Mutating a nanobody against a GNAT family toxin

The target is the toxin component of a GNAT family toxin-antitoxin system from Actinomycetes.

Target sequence: MADGSLLVWVCRDPESAGGIVGTVSLALARKPNGRHRADLIKLAVHRAARGRGLARALPATAEAAARASGVTLLMLDTATGSQAERVYLADGWTRYGIVPDYAADPGGSLEDCSFFYKQLTDASG

Starting nanobody, numbered sequentially along the chain: DVQLVESGGGLVQPGGSLRLSCAASESSFLGGNMAWYRQGPGEQRELVAVILFGGFQAYADSVKGRFTISRDNAKNMVYLLMSNLRPEDTAVYYCNRGHYPPWGQGTQVTVSS

Computed backbone of the complex, before any changes:
């Protein structure tokens, strides 16, 4: 955060009390040989704002920010079988692995996570 | 062809305000997300604000609460209201639909005493 290695975007709906309705972050790699890649993390959309396109728009915002920062490879993970996984598969992300019991859900049960990458060098303009 | 013209920059004291404008020659602004980027000396461009289809706004955390993006689709204009400006906000500011050509010439914002 303090050194610029974490870039955070917050989304608000100006028509409602100014509350945050979504967020997305990029964690930039700190190693010199990895500065071309970043992790897309902390993607969240408030349930009151669901169905209004934010689940697709916020990753696109993060992608634009990554390109501006010179990033050519994005990474993320999400729960295997989730709706988010289906969205990423449809939006040109490549799943490269599934890791069993990677994360705990809100109830504490372990769940598998799917790991994805997206190369940015094919988009020119 | 779209042509983008940024304006409204200038020299301002810390804590001051400026309103940037972005004019587009084509109605392509009407169909999608619009963004403001900035580029400081020796730096890459960074995305600072996005107005999303449907009116949602997203901001880099470094400018949240100080900058407001808006647009007027009837006039094909996008604005960035910048308040409580800091020396770190010194940059050339650009508007764009994404991080791809074409780019306008930008508008210089300089925050110093």
């Amino acid at each position: 955060m303090a050194d610029g290695s974490l870039l955070v975007w917050v989304c608000r709906d100006p028509e409602s009390a100014g509350g945050i309705v979504g967020t997305v972050s990029l964690a930039l790699a700190r190693k010199p040989n990895g500065r071309h890649r970043a992790d897309l993390i902390k993607l969240a959309v408030h349930r009151a704002a669901r169905g209004r396109g934010l689940a697709r728009a916020l990753p696109a915002t993060a992608e634009a920010a990554a390109r501006a920062s010179g990033v050519t490879l994005l990474m993320l993970d999400t729960a295997t079988g989730s709706q988010a996984e289906r969205v990423y598969l449809a939006d040109g992300w490549t799943r490269y692995g599934i890791v069993p019991d990677y994360a705990a859900d809100p109830g504490g049960s372990l769940e598998d996570c799917s790991f994805f990458y997206k190369q940015l060098t094919d988009a020119s303009g | 062809d779209v042509q983008l013209v940024e304006s409204g920059g200038g020299l301002v004291q810390p804590g001051g305000s400026l309103r940037l404008s972005c004019a587009a020659s084509e109605s392509s602004f009407l169909g999608g997300n619009m963004a403001w980027y900035r580029q400081g000396p020796g730096e890459q461009r960074e995305l600072v604000a996005v107005i999303l289809f449907g009116g949602f706004q997203a901001y880099a955390d470094s400018v949240k609460g100080r900058f407001t993006i808006s647009r007027d689709n009837a006039k094909n204009m996008v604005y960035l209201l910048m308040s409580n400006l800091r020396p770190e906000d010194t940059a050339v500011y650009y508007c764009n639909r994404g991080h791809y050509p074409p780019w306008g010439q930008g508008t210089q914002v300089t925050v110093s005493s």

All structures and mutation effects described here are inferred from computer predictions, not measured.

Q: The binder's Phe56, in CDR2, rests against the target's Cys11, Asp13, Val21, Arg52 and Leu54. Is F56Y predicted to improve or worsen binding?

A: Worsen it. The mutant has no reliable pose, but the added hydroxyl may be hard to accommodate in this partly nonpolar pocket.

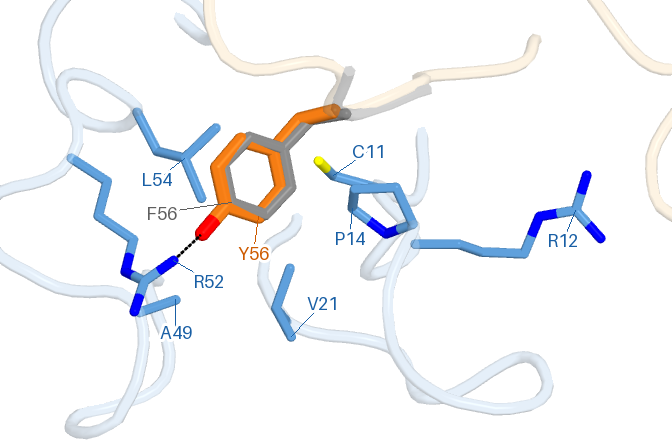
F56Y near the target's Cys11, Val21, Arg52 and Leu54, with the old side chain gray, the new one orange and target residues blue. These views use one predicted model apiece and draw its polar contacts as dashes; the description keeps to bonds found in a majority of the models.

Q: F56D puts a carboxylate in place of the same ring. Is predicted binding lower or higher?

A: Lower, and the placement is again uncertain. Aspartate probably fills too little space and brings charge near the target's Val21 and Leu54.

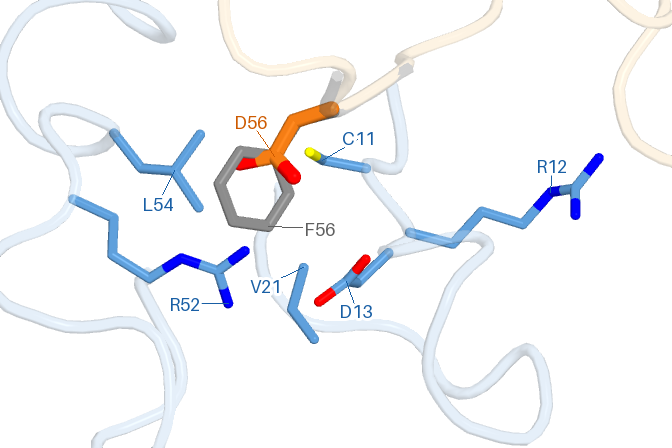
F56D laid onto the earlier pose, with the target's Cys11, Asp13, Val21, Arg52 and Leu54.

Q: The binder's Gln57, also in CDR2, hydrogen-bonds backbone to backbone with the target's Arg12. Is Q57K expected to bind more tightly than the starting design?

A: No, more weakly. No dependable pose emerges, though repulsion between lysine and Arg12 is a plausible cause.

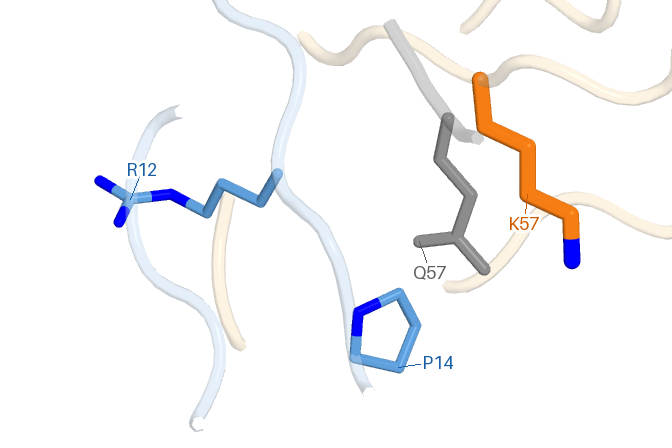
Q57K beside the target's Arg12 and Pro14.

Q: In CDR3, the binder's Tyr100 hydrogen-bonds to the target's Arg67 and lies against it and Ala123. Does Y100F outperform the starting design in the prediction?

A: No, they are on par, and the start is kept. The hydroxyl may matter little, but the mutant's pose is too uncertain to be sure.

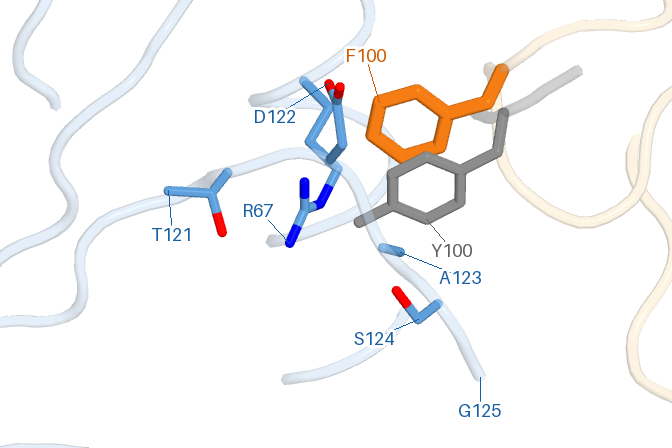
Y100F with the target's Arg67 and Ala123.

Q: Q57E puts an acid in place of the binder's Gln57, whose backbone pairs with the target's Arg12. Does it make the modelled binder less effective?

A: No, more effective, and this mutant becomes the working design. Glu57 keeps the backbone bond, forms a salt bridge with Arg12 and touches the target's Pro14. The binder's Leu47 also gains a backbone hydrogen bond to the target's Trp9. Complementary charge probably helps, which fits the loss with lysine.

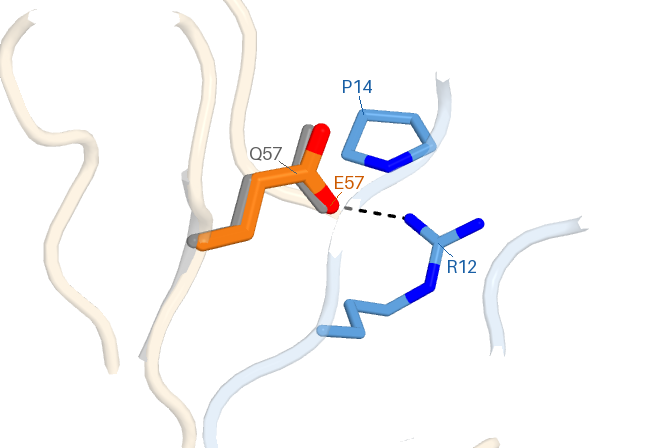
Q57E beside the target's Arg12 and Pro14.

Q: With Glu57 in place, F56L swaps the binder's ring between the target's Cys11, Val21 and Leu54 for a branched chain. Would predicted binding suffer?

A: Yes, severely, and no trustworthy pose remains. Leucine is nonpolar too, so the pocket seems to need the ring's size or flat shape.

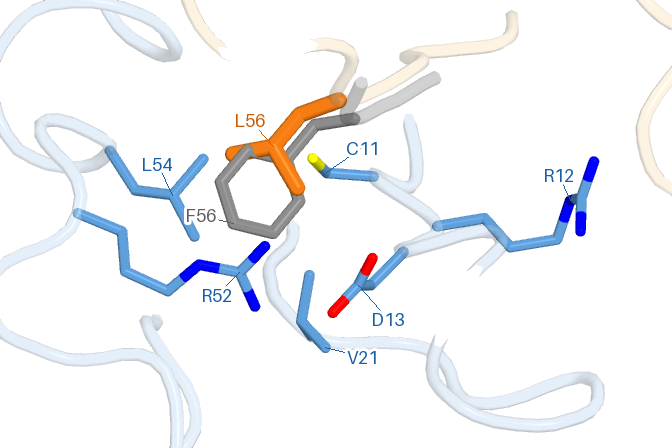
F56L among the target's Cys11, Val21, Arg52 and Leu54.

Q: F56Y now adds a hydroxyl to that same ring in the Glu57 design. Does it improve or worsen computed binding?

A: It worsens it greatly, again without a reliable pose. Glu57 evidently does not make the hydroxyl acceptable.

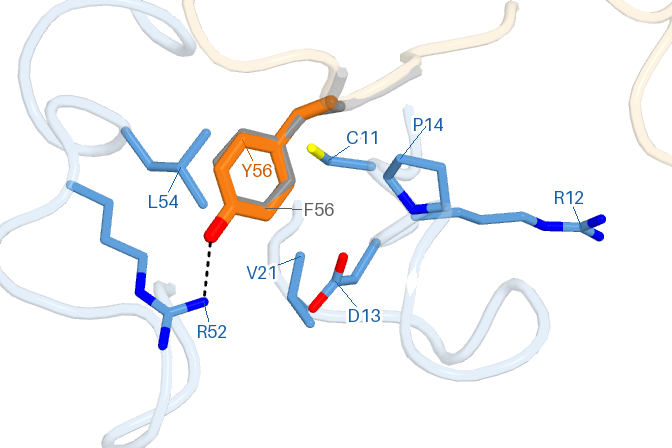
F56Y in the Glu57 design, with the target's Cys11, Val21, Arg52 and Leu54.

Q: The binder's Gly98, in CDR3, only grazes Ala64 on a target helix. Is predicted binding lower or higher after G98L?

A: Much higher, and Leu98 joins Glu57 in the working design. It lies against the target's Ala60 and Ala64, whose small side chains probably leave room that glycine cannot fill. The binder's Leu47 also reaches Ala64, and its His99 trades packing against the target's Arg67 for Glu63.

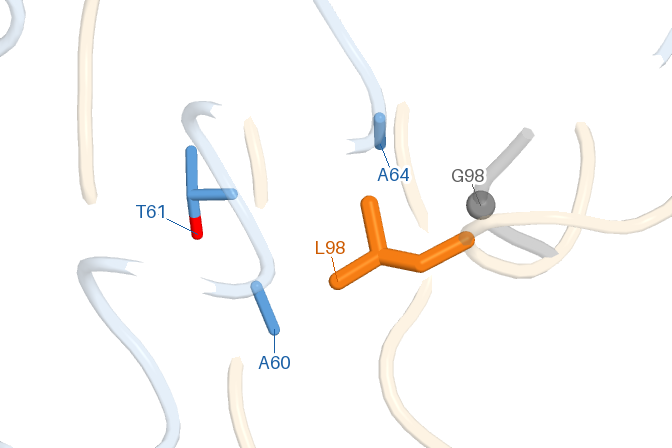
G98L facing the target's Ala60, Thr61 and Ala64.

Q: F56W enlarges the binder's ring in the pocket lined by the target's Cys11, Val21, Arg52 and Leu54. Is this mutant predicted to bind more tightly than the working design?

A: No, more weakly. Trp56 keeps the old contacts, reaches the target's Ala49 and hydrogen-bonds to the backbone of Arg52, but the binder's Leu47 loses the target's Thr61. The bulkier ring may shift the fit, so extra contacts need not mean a gain.

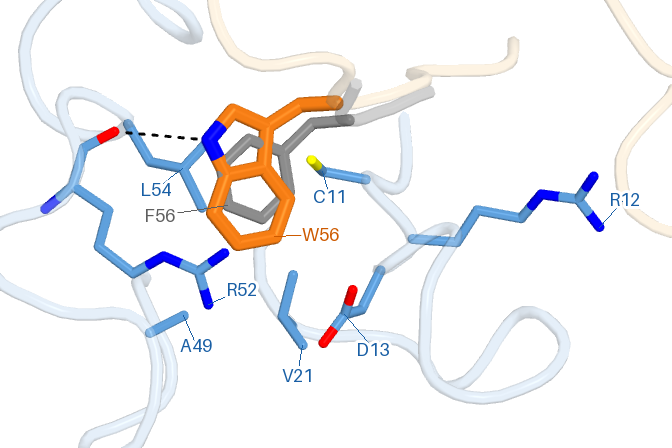
F56W among the target's Cys11, Val21, Ala49, Arg52 and Leu54.

Q: The binder's Glu57 has a backbone bond and a salt bridge to the target's Arg12, and touches Pro14. Is E57W expected to outperform the working design?

A: No, it is about level, so Glu57 stays. Trp57 keeps the backbone bond and lies across the target's Arg12, Pro14 and Gly18, while several contacts elsewhere come and go. Broader packing may make up for the lost salt bridge.

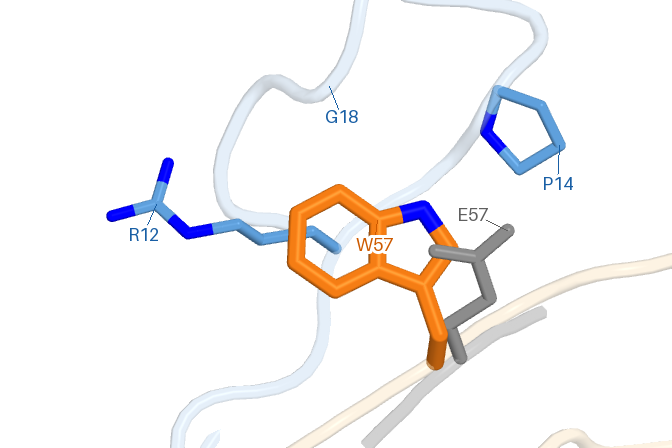
E57W with the target's Arg12, Pro14 and Gly18.

Q: The binder's Gly55, in CDR2, just brushes the target's Pro14. Does G55D make it less effective in the prediction?

A: No, it is about equally effective, and Gly55 stays. Asp55 also hardly meets Pro14, and the binder's Glu57 loses its contact there. The new charge seems to find no partner at this edge of the interface.

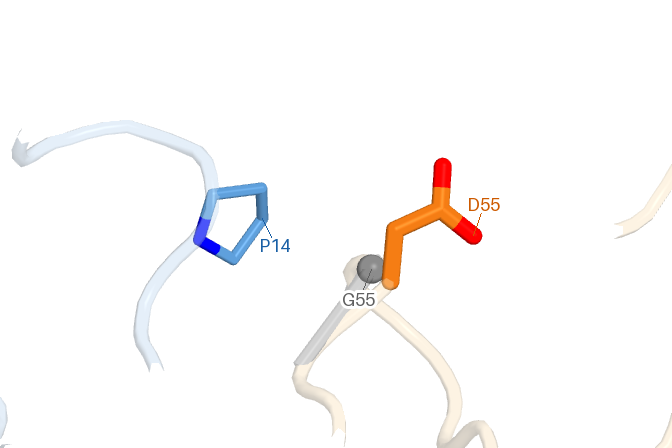
G55D near the target's Pro14.

Q: The binder's Tyr59, in CDR2, pairs its backbone with the target's Val10 and leans on Arg12. Would modelled binding suffer with Y59I?

A: No, it holds steady, and the working design is unchanged. Ile59 keeps the backbone bond, which may be what counts here. However, the binder's Glu57 loses its salt bridge and its Lys64 comes near the like-charged Arg12. The contacts do not explain why this costs so little.

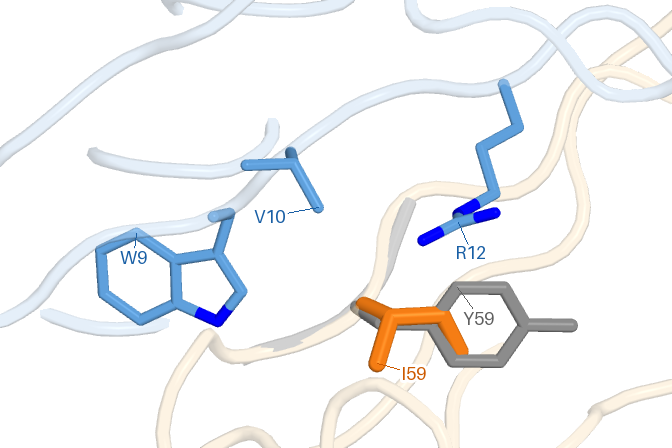
Y59I with the target's Trp9, Val10 and Arg12.

Q: G55P stiffens the binder's loop where glycine skims the target's Pro14. Is it predicted to improve or worsen binding?

A: Neither, so it is not carried forward. Pro55 touches the target's Glu15 to no clear benefit, again suggesting a tolerant position.

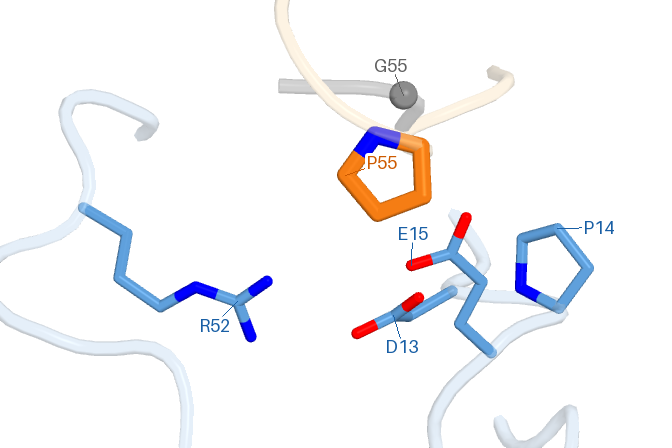
G55P near the target's Asp13, Pro14, Glu15 and Arg52.

Q: The binder's Leu52, in CDR2, sits against Ala57 on the target's helix. Is expected binding lower or higher after L52Q?

A: Far lower. Gln52 makes only glancing contact with the target's Leu54, Ala57 and Thr61. A polar amide is probably a poor cover for this mostly nonpolar patch.

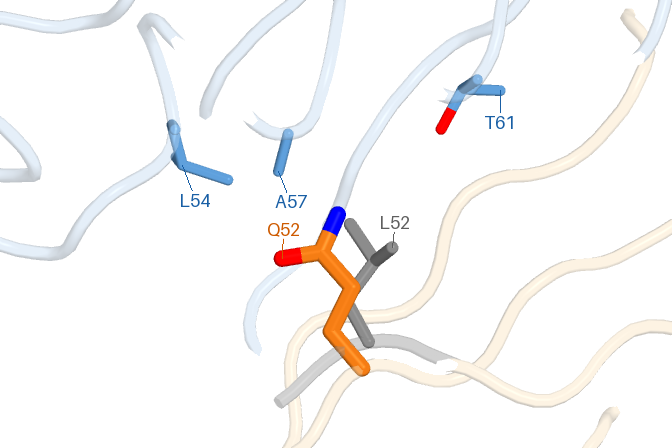
L52Q facing the target's Leu54, Ala57 and Thr61.

Q: L52V puts a shorter nonpolar side chain at that contact with the target's Ala57. Does the mutant bind more tightly in the prediction?

A: No, binding is weaker, though the drop is smaller than with glutamine. Val52 still meets Ala57, but presumably fills the space less well than leucine.

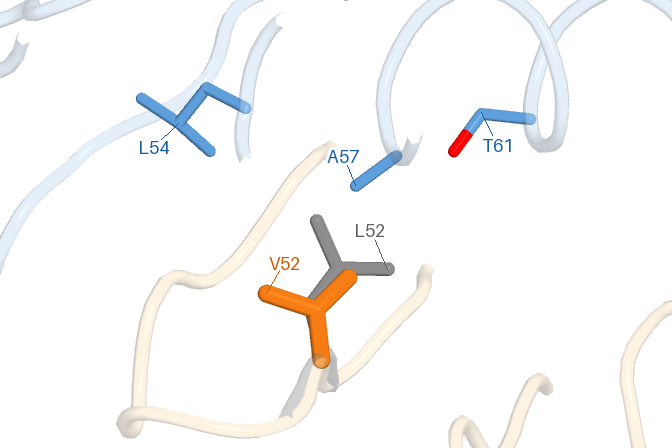
L52V facing the target's Leu54, Ala57 and Thr61.

Q: The binder's His99, in CDR3, hydrogen-bonds to the target's Arg67 and Ala60 backbone, and touches Glu63 and Ala64. Is H99N predicted to outperform the working design?

A: No, it is comparable, and His99 stays. Asn99 loses Ala60 and Glu63, but keeps the bond to Arg67 and rests against it and Ala64. A smaller polar group seems sufficient.

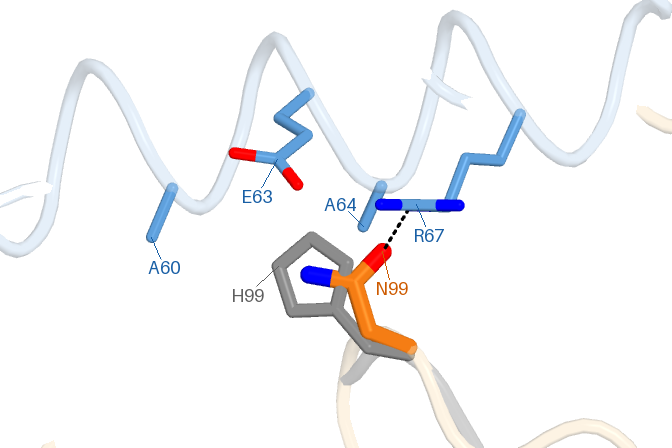
H99N with the target's Ala60, Glu63, Ala64 and Arg67.

Q: The binder's Ala58, in CDR2, touches the target's Cys11. Does A58I make the modelled binder less effective?

A: No, more effective, and the mutation is kept. Ile58 reaches the target's Trp9 and Cys11 on a strand and Leu58 and Thr61 on the helix. Filling this largely nonpolar groove probably outweighs the binder's lost contacts, from Leu47 to Ala64 and from Tyr59 to Arg12.

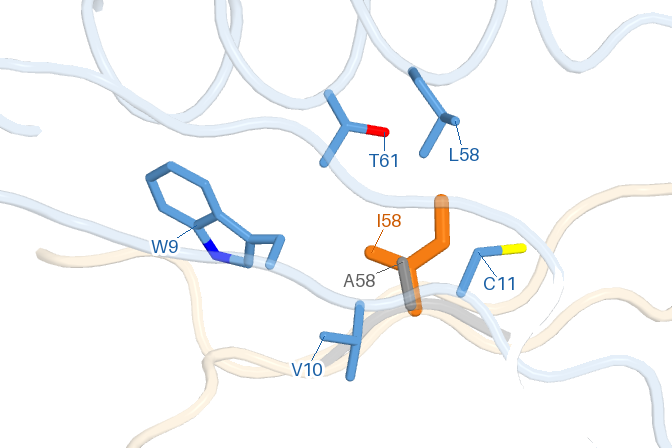
A58I among the target's Trp9, Cys11, Leu58 and Thr61.

The best design overall carries Q57E, A58I and G98L. It is predicted to bind far better than the start, with a confidently modelled interface.

Final sequence: DVQLVESGGGLVQPGGSLRLSCAASESSFLGGNMAWYRQGPGEQRELVAVILFGGFEIYADSVKGRFTISRDNAKNMVYLLMSNLRPEDTAVYYCNRLHYPPWGQGTQVTVSS

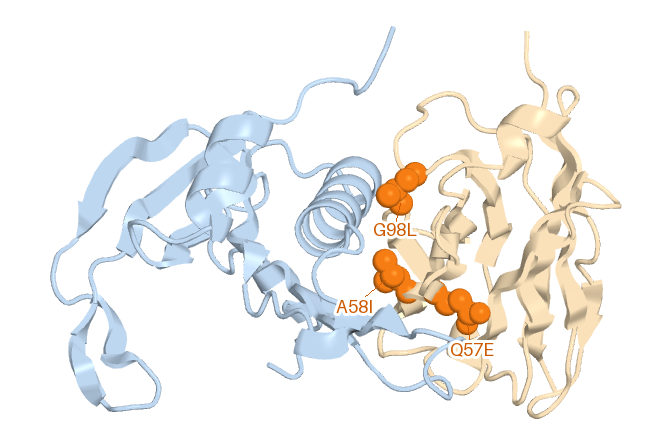
The final complex, with the target pale blue, the binder pale orange and the mutated side chains as orange spheres.

The predictions favor a binder that pairs with the target's strand and covers the neighbouring helix with well-fitted nonpolar side chains. The backbones of binder residues 57, 59 and 61 bond to the target's Arg12, Val10 and Val8. Framework residues Tyr37, Gln44, Arg45 and Leu47 also touch the helix, though their importance is untested.

On the binder, the preferred side chains are phenylalanine at 56 for the pocket by the target's Val21 and Leu54, leucine at 52 over Ala57, isoleucine at 58 between strand and helix, and leucine at 98 over Ala60 and Ala64. Binder position 57 does well with glutamate or tryptophan beside Arg12, while 55, 59 and 99 tolerate the substitutions tried. The predictions argue against lysine at 57, a polar or shorter side chain at 52, and every tested replacement of Phe56, even the aromatic ones.